Interviewer: The target is a bacterial type II toxin-antitoxin system RelE/ParE family toxin: MKFIETKHLLGQIHSLNERFPKIDHDWQDFEETFSVQLGISLGEGVYKFRCKNSSIPTGKSGGFRIIVKVFENKVLPLMIYSKTDISNVSKVQIITALKKVLEEL

The starting nanobody, numbered sequentially along its chain, is: QVQLQESGGGLVQAGGSLRLSCAASGQTSGIIVMGWFRQAPGKEREFVALIFIDDGSTYYADSVQGRFTISRDNAETTVYLQMNSLKPEDTAVYYCAAYGLSDDSGLILDVYWGQGTQVTVSS

In silico complex, binder last:
């Protein structure tokens, strides 16, 4: 599976880096170990994943969540966030993220 | 490279309908998403609708949900925007957009724009 790079996702990672300095490594590990079977389907080829947060102590809550659109052999990342920032992601938020990803290209 | 040609714009009375078309040509095999944006005078360009080429998934702006329908021709890389129940606030230049992956990298998403087609809705 090949990941599509977007300015929107890179901006989110940059913003989170201010609080979570190891996020670039955590993102790289997520890409390298990606499997659709590890995700929870949200419908229409959209999946939610857990991603470890190496910047917080072991056993603490606050891991990352990643929302992606999957098609053929490509992955379009839509969102990355800390669960402490957003507890639940709505369909409206996912659609908004998709619009931002496409508008900022 | 990809070239986009819009058609179907024009003048229509409120409550009327128009169908926009956008034909993509050139290196179209890398296109993964096509869609429509619009820009009214003095406003920022706004998202209208998009369609994913592989599975046909569609997404709409709230302001057009239920009135506009995006679709595609399976035989060619052509998308349509059926606009029903048109309102004066739908008046804008409508732009077709195509999002494609470069054959060389496979990792960078490029965007291609059409020249735009004017839609004017009179009260």
């Amino acid at each position: 599976m090949k990941f599509i790079e977007t300015k929107h996702l890179l901006g989110q990672i940059h913003s989170l880096n201010e609080r979570f300095p190891k996020i670039d490594h955590d993102w790289q590990d997520f890409e390298e170990t990606f499997s659709v079977q590890l995700g929870i389907s949200l419908g229409e080829g959209v999946y939610k994943f857990r991603c470890k947060n190496s910047s917080i102590p072991t056993g603490k809550s606050g891991g990352f969540r990643i929302i992606v659109k999957v098609f053929e052999n490509k992955v379009l990342p839509l969102m990355i966030y800390s669960k402490t920032d957003i507890s639940n992601v709505s369909k409206v938020q996912i659609i908004t993220a998709l619009k931002k990803v496409l508008e900022e290209l | 490279q990809v070239q986009l040609q819009e058609s179907g714009g024009g003048l229509v009375q409120a409550g009327g309908s128009l169908r926009l078309s956008c034909a993509a040509s050139g290196q179209t095999s890398g296109i993964i998403v096509m869609g429509w944006f619009r820009q009214a005078p003095g406003k920022e360009r706004e998202f209208v609708a998009l369609i994913f080429i592989d599975d046909g998934s569609t997404y709409y702006a709230d302001s057009v949900q239920g009135r506009f329908t995006i679709s595609r021709d399976n035989a060619e890389t052509t998308v349509y925007l059926q606009m029903n129940s048109l309102k004066p606030e739908d008046t804008a230049v409508y732009y077709c957009a195509a999002y494609g992956l470069s054959d060389d990298s496979g990792l960078i998403l490029d965007v291609y724009w059409g020249q735009g087609t004017q839609v004017t809705v009179s009260s």

Designer: All structures here, and every verdict on whether binding rises, falls or holds, are computed rather than measured.

Interviewer: Would the first trial, L109W, be a step backward for this binder?

Designer: Yes, predicted binding worsens sharply. L109, in the binder's CDR3, rests against the target's I4 and L105. With tryptophan there, the binder has no reliable placement. I infer that this hydrophobic spot suits leucine's shape and cannot take a broad, rigid ring.

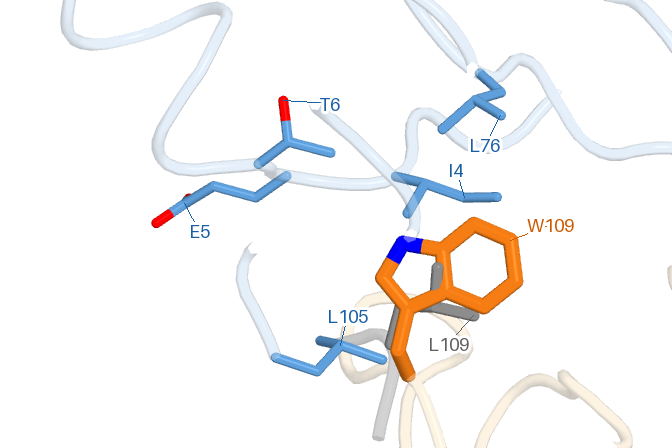
L109W near target I4, E5, T6, L76 and L105, with the old side chain gray, the new one orange and target residues blue. These views use one predicted model apiece and draw its polar contacts as dashes; only those that persist from model to model count as bonds in the text.

Interviewer: Does F52M/L101G/L109I improve predicted binding?

Designer: No, it makes it far worse, and the docking becomes uncertain. The binder's F52, in CDR2, lies against target K69, F71, L76 and L98, while its L101, in CDR3, meets target I4 and K74. The mutations remove a ring, delete a side chain and move the branch point at 109. Any of these could be responsible.

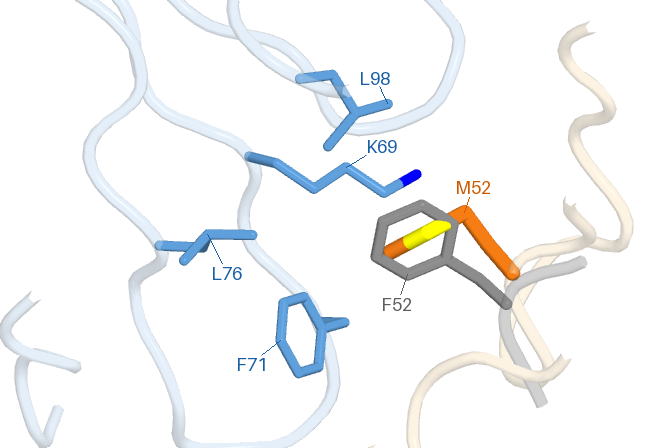
F52M with target K69, F71, L76 and L98.

Interviewer: Judge S57T/L109G: does predicted binding drop?

Designer: Yes, steeply, with no dependable model of the complex. The binder's S57, in CDR2, hydrogen-bonds to target K69, and threonine keeps a hydroxyl. Glycine leaves nothing to cover target I4 and L105, so I suspect it more, though the two are not separated.

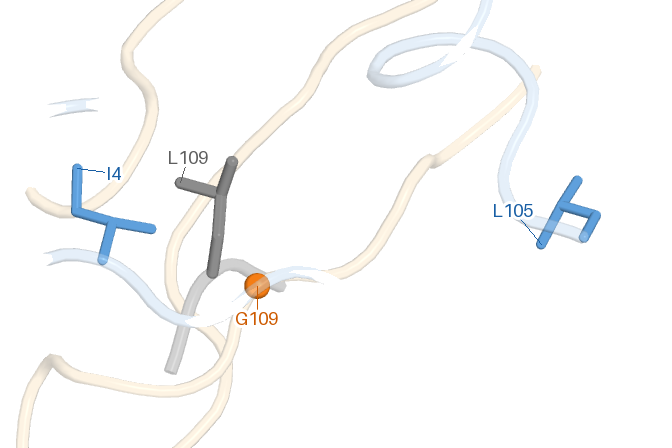
L109G with target I4 and L105.

Interviewer: Is F52L/D54S/L107F worth synthesizing if I want tighter binding?

Designer: No, it is predicted to bind far worse. Besides losing the F52 ring, the binder changes D54, which touches target F71, and L107, which leans on target K2 and forms a backbone hydrogen bond with E5. The variant has no trustworthy placement, so I cannot assign the blame.

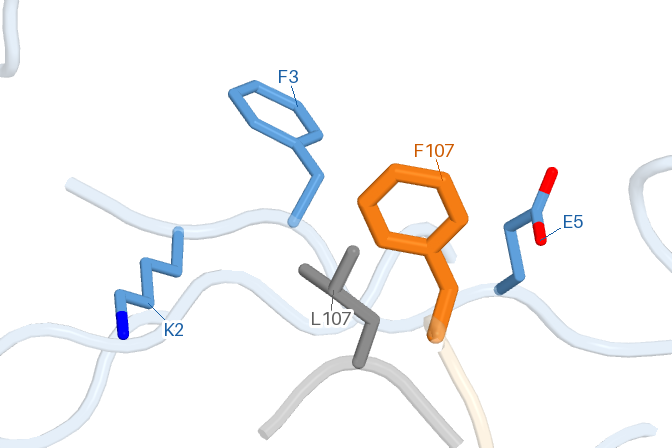
L107F, laid onto the earlier design's pose, with target K2, F3 and E5.

Interviewer: Would V33I/G106R set the binder back?

Designer: No, it is a large predicted step forward and becomes the best design so far. In CDR1, V33 only grazes target L102, whereas the longer isoleucine sits firmly against it, plausibly burying more hydrophobic surface. In CDR3, G106 brushes target K74, and arginine finds no lasting partner. The binder's L107 also gains target F3, while its L50 loses target L102. Neither mutation can take the credit alone.

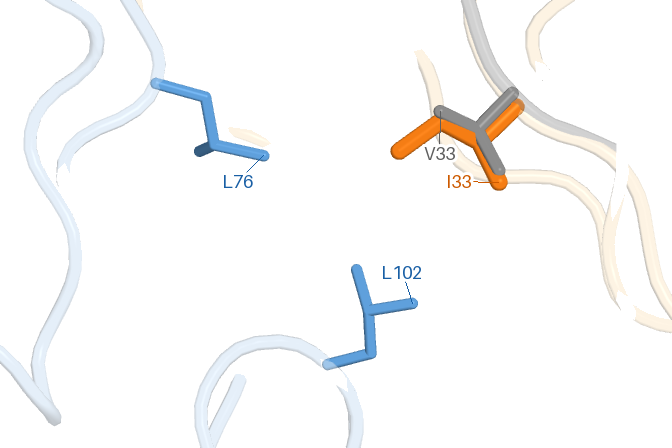
V33I with target L76 and L102.

Interviewer: Does I108T improve modelled binding?

Designer: Yes, and this is now the best design so far. The CDR3 residue itself hardly engages: isoleucine skims target E5, and threonine skims I4 and E5. But the binder's R106 now forms a salt bridge with E5, while its L107 lets go of target F3. A smaller, polar neighbor may help the loop bring those opposite charges together.

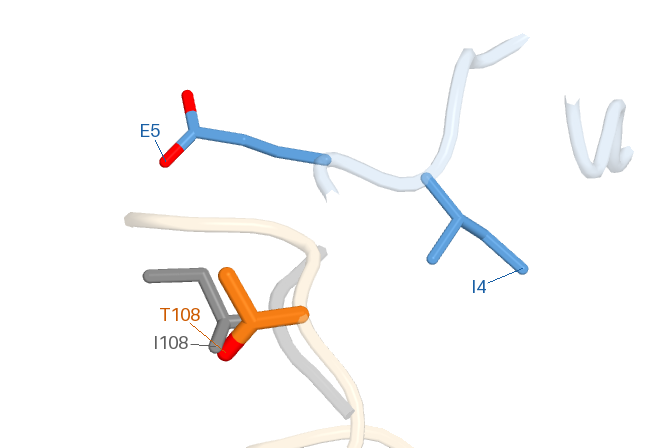
I108T with target I4 and E5.

Interviewer: Judge T58Y/Y99F: does computed binding fall?

Designer: Yes, it drops. Position 58, in CDR2, barely reaches target E44 with either side chain, and the binder's 99, in CDR3, contacts target L102 and L105 with either ring. The neighboring contact between binder S57 and target E44 disappears, which may contribute, but this trial cannot say which mutation is costly.

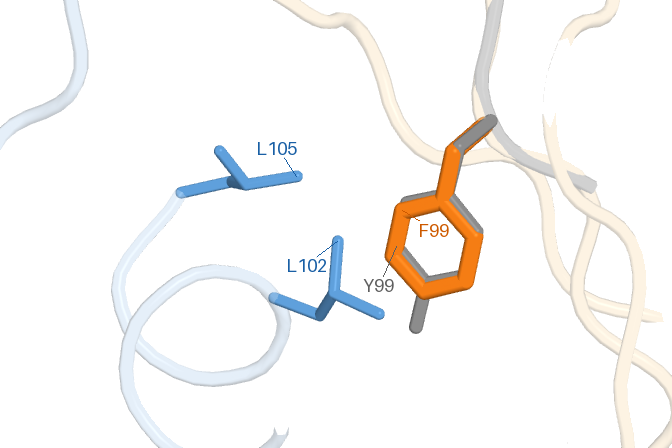
Y99F with target L102 and L105.

Interviewer: Is T58A worth making for tighter binding?

Designer: Probably not; predicted binding looks unchanged, so it is not kept. Alanine, like threonine, has only a glancing contact with target E44. Threonine's hydroxyl and branching seem to add little here.

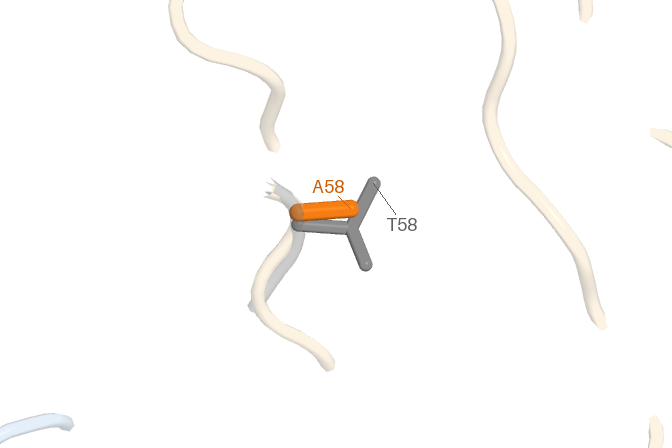
T58A, with no target residue close enough to be drawn.

Interviewer: Would V111P be a step backward?

Designer: Yes, predicted binding worsens. That is despite proline, in CDR3, pressing against target L105, which valine only grazes. The contacts do not explain the loss. Proline restricts the backbone and removes an amide hydrogen, which may disturb the loop.

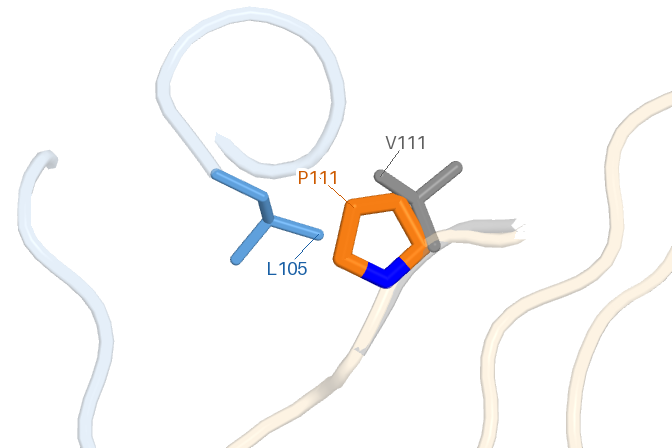
V111P with target L105.

Interviewer: Does I33L/D54Y/T108V improve predicted binding?

Designer: No, it is roughly neutral, and we keep the previous design. Leucine at 33 still meets target L102. Tyrosine at 54 still touches target F71 and E72, shedding aspartate's unfavorable charge beside E72 but also its hydrogen bond to that residue's backbone. Valine at 108 only skims target E5. The binder's R106 loses its salt bridge, and its L107 trades target I4 for F3. Gains and losses may cancel.

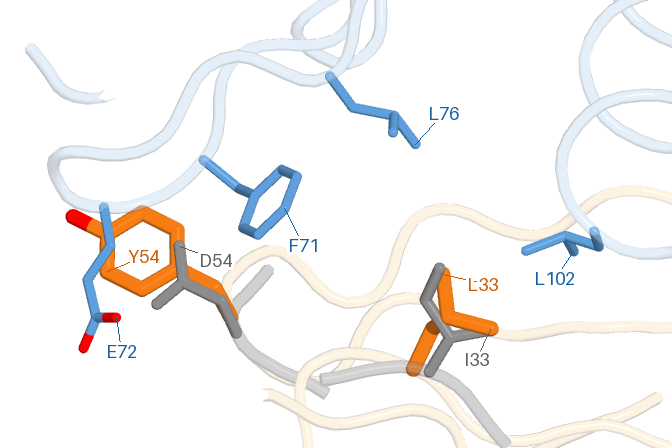
D54Y and I33L with target F71, E72, L76 and L102.

Interviewer: Judge F52I/T58Y/L107H: does modelled binding drop?

Designer: Yes, heavily, and no convincing complex emerges. The binder again gives up its F52 ring, and a more polar histidine replaces L107, which by now lies against target K2, I4 and K74. Both changes could disrupt nonpolar contacts. T58Y has also appeared in a weaker variant, so all remain suspects.

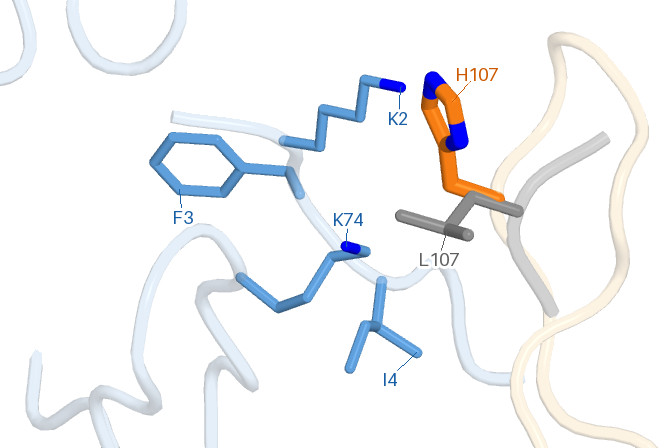
L107H with target K2, F3, I4 and K74.

Interviewer: Is D54S/S105E/D110E worth synthesizing for tighter binding?

Designer: Yes, likely worth it: predicted binding improves, making this the best design so far. Serine at 54 keeps contact with target E72 without setting one negative charge beside another, though the F71 contact and backbone hydrogen bond go. The binder's CDR3 positions 105 and 110 have no persistent target contact before or after, but its V111 now settles against target L105. Charge relief is a plausible reason, although D54S is never tested alone.

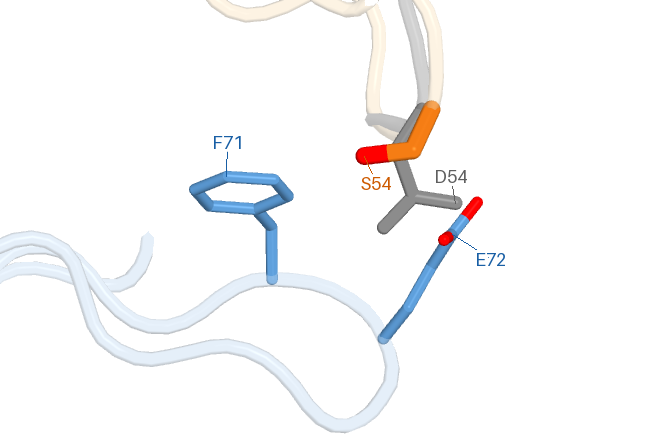
D54S with target F71 and E72.

Interviewer: Would Y99F by itself be a step backward?

Designer: No, the prediction is more like standing still, so tyrosine stays. Phenylalanine keeps the contacts with target L102 and L105, although the binder's V111 slips off L105. The hydroxyl appears dispensable. That points toward T58Y as the cost in T58Y/Y99F, though the surrounding sequence has since changed.

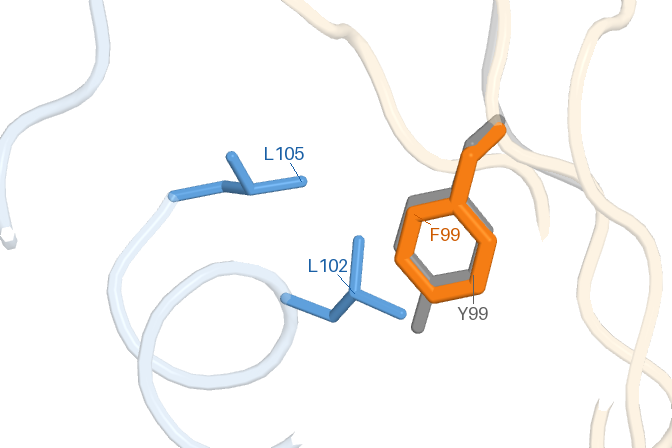
Y99F with target L102 and L105.

Interviewer: Does combining them as T58A/Y99F improve predicted binding?

Designer: No, it stays about level, and the pair is not adopted. Position 58 loses its faint touch on target E44, the ring at 99 still covers target L102 and L105, and binder V111 again loses its contact. Mutations that are each tolerated remain so together.

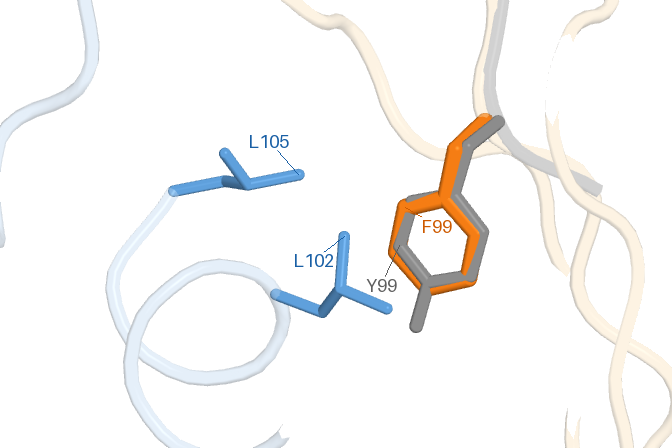
Y99F with target L102 and L105.

Interviewer: Judge D55Y/L109I: does predicted binding decline?

Designer: Yes, it drops a long way, leaving the binder's position unresolved. D55, in CDR2, forms a salt bridge with target K69 that uncharged tyrosine cannot replace. Isoleucine at 109 is as hydrophobic as leucine but branches nearer the backbone, perhaps fitting target I4 and L105 poorly. Either could account for the drop.

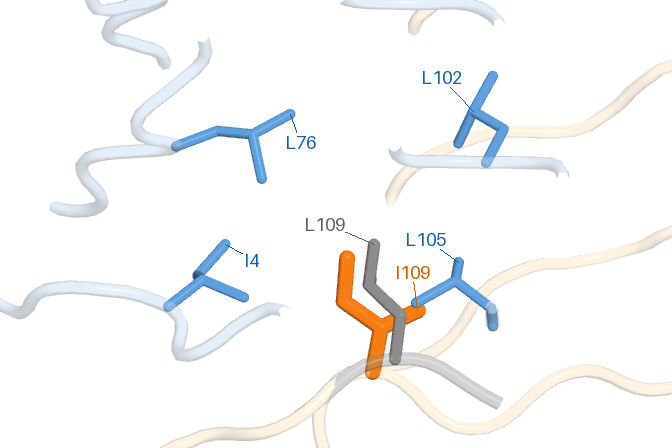
L109I with target I4, L76, L102 and L105.

Interviewer: Is T58A alone worth making on the best design so far?

Designer: Probably not; computed binding again looks unchanged, and threonine stays. Both side chains merely brush target E44, consistent with a position at the edge of the interface.

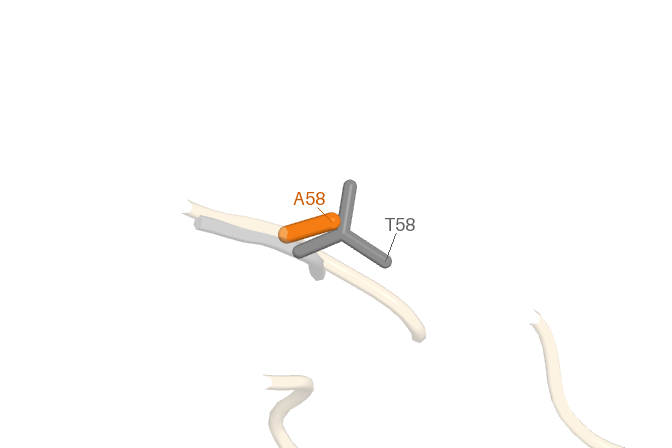
T58A, with no target residue near enough to be shown.

Interviewer: Would L101R/L109Y be a step backward?

Designer: Yes, a large one in the predictions, with no reliable binding arrangement. Both leucines contact target I4. Arginine at 101 would bring a positive charge near target K74, and tyrosine at 109 would put a bulky ring beside target L105. Both are plausible liabilities, and their effects are not separated.

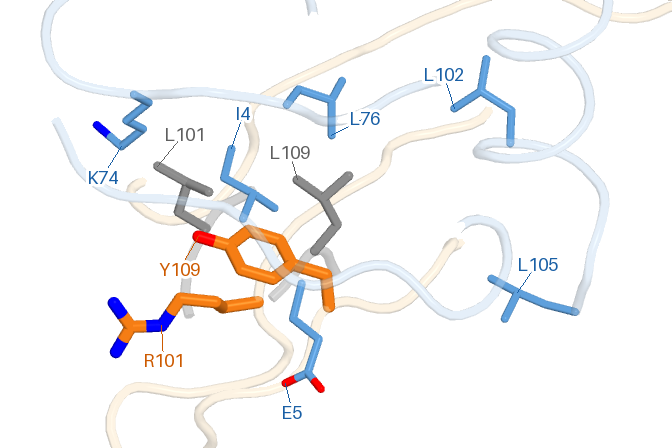
L109Y and L101R with target I4, E5, K74, L76, L102 and L105.

Interviewer: Which design comes out best overall?

Designer: The one carrying V33I/D54S/S105E/G106R/I108T/D110E. It has a confidently modelled interface and is predicted to bind far better than the start: QVQLQESGGGLVQAGGSLRLSCAASGQTSGIIIMGWFRQAPGKEREFVALIFISDGSTYYADSVQGRFTISRDNAETTVYLQMNSLKPEDTAVYYCAAYGLSDDERLTLEVYWGQGTQVTVSS

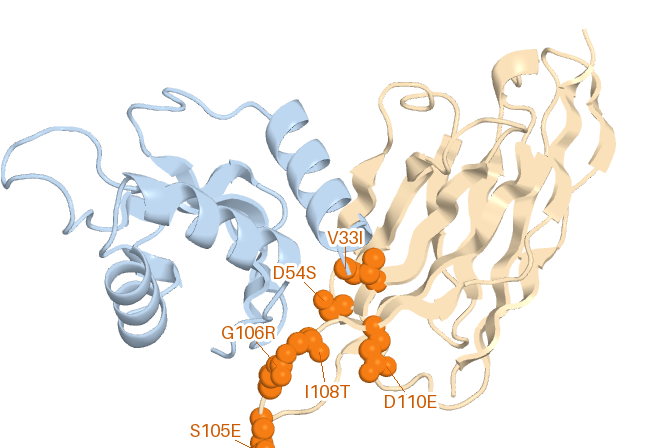
The final complex, with the target pale blue, the binder pale orange and side chains that differ from the start as orange spheres.

Interviewer: What does this target want from a binder?

Designer: The predictions favor well-fitted hydrophobic side chains. In CDR3, that means leucines at 101, 107 and 109 around target I4, with L107's backbone bonded to target E5. Binder I33 and a tyrosine or phenylalanine at 99 cover target L102. Binder F52 spans target K69, F71, L76 and L98, supported by I32 on target F71, L50 and Y59 on target L98, and framework F47 on target K99.

Around these, they favor complementary polar groups: binder D55 and S57 facing target K69, R106 facing target E5 with threonine at 108, and an uncharged serine at 54 beside target E72.

They argue against replacing the binder's L109, since every variant doing so fares far worse, though only tryptophan is tested alone. Changes at binder 52, 55, 101 and 107 also look risky, on evidence from combined mutations only. Avoid proline at 111 and probably tyrosine at 58, where the predictions accept the smaller threonine or alanine.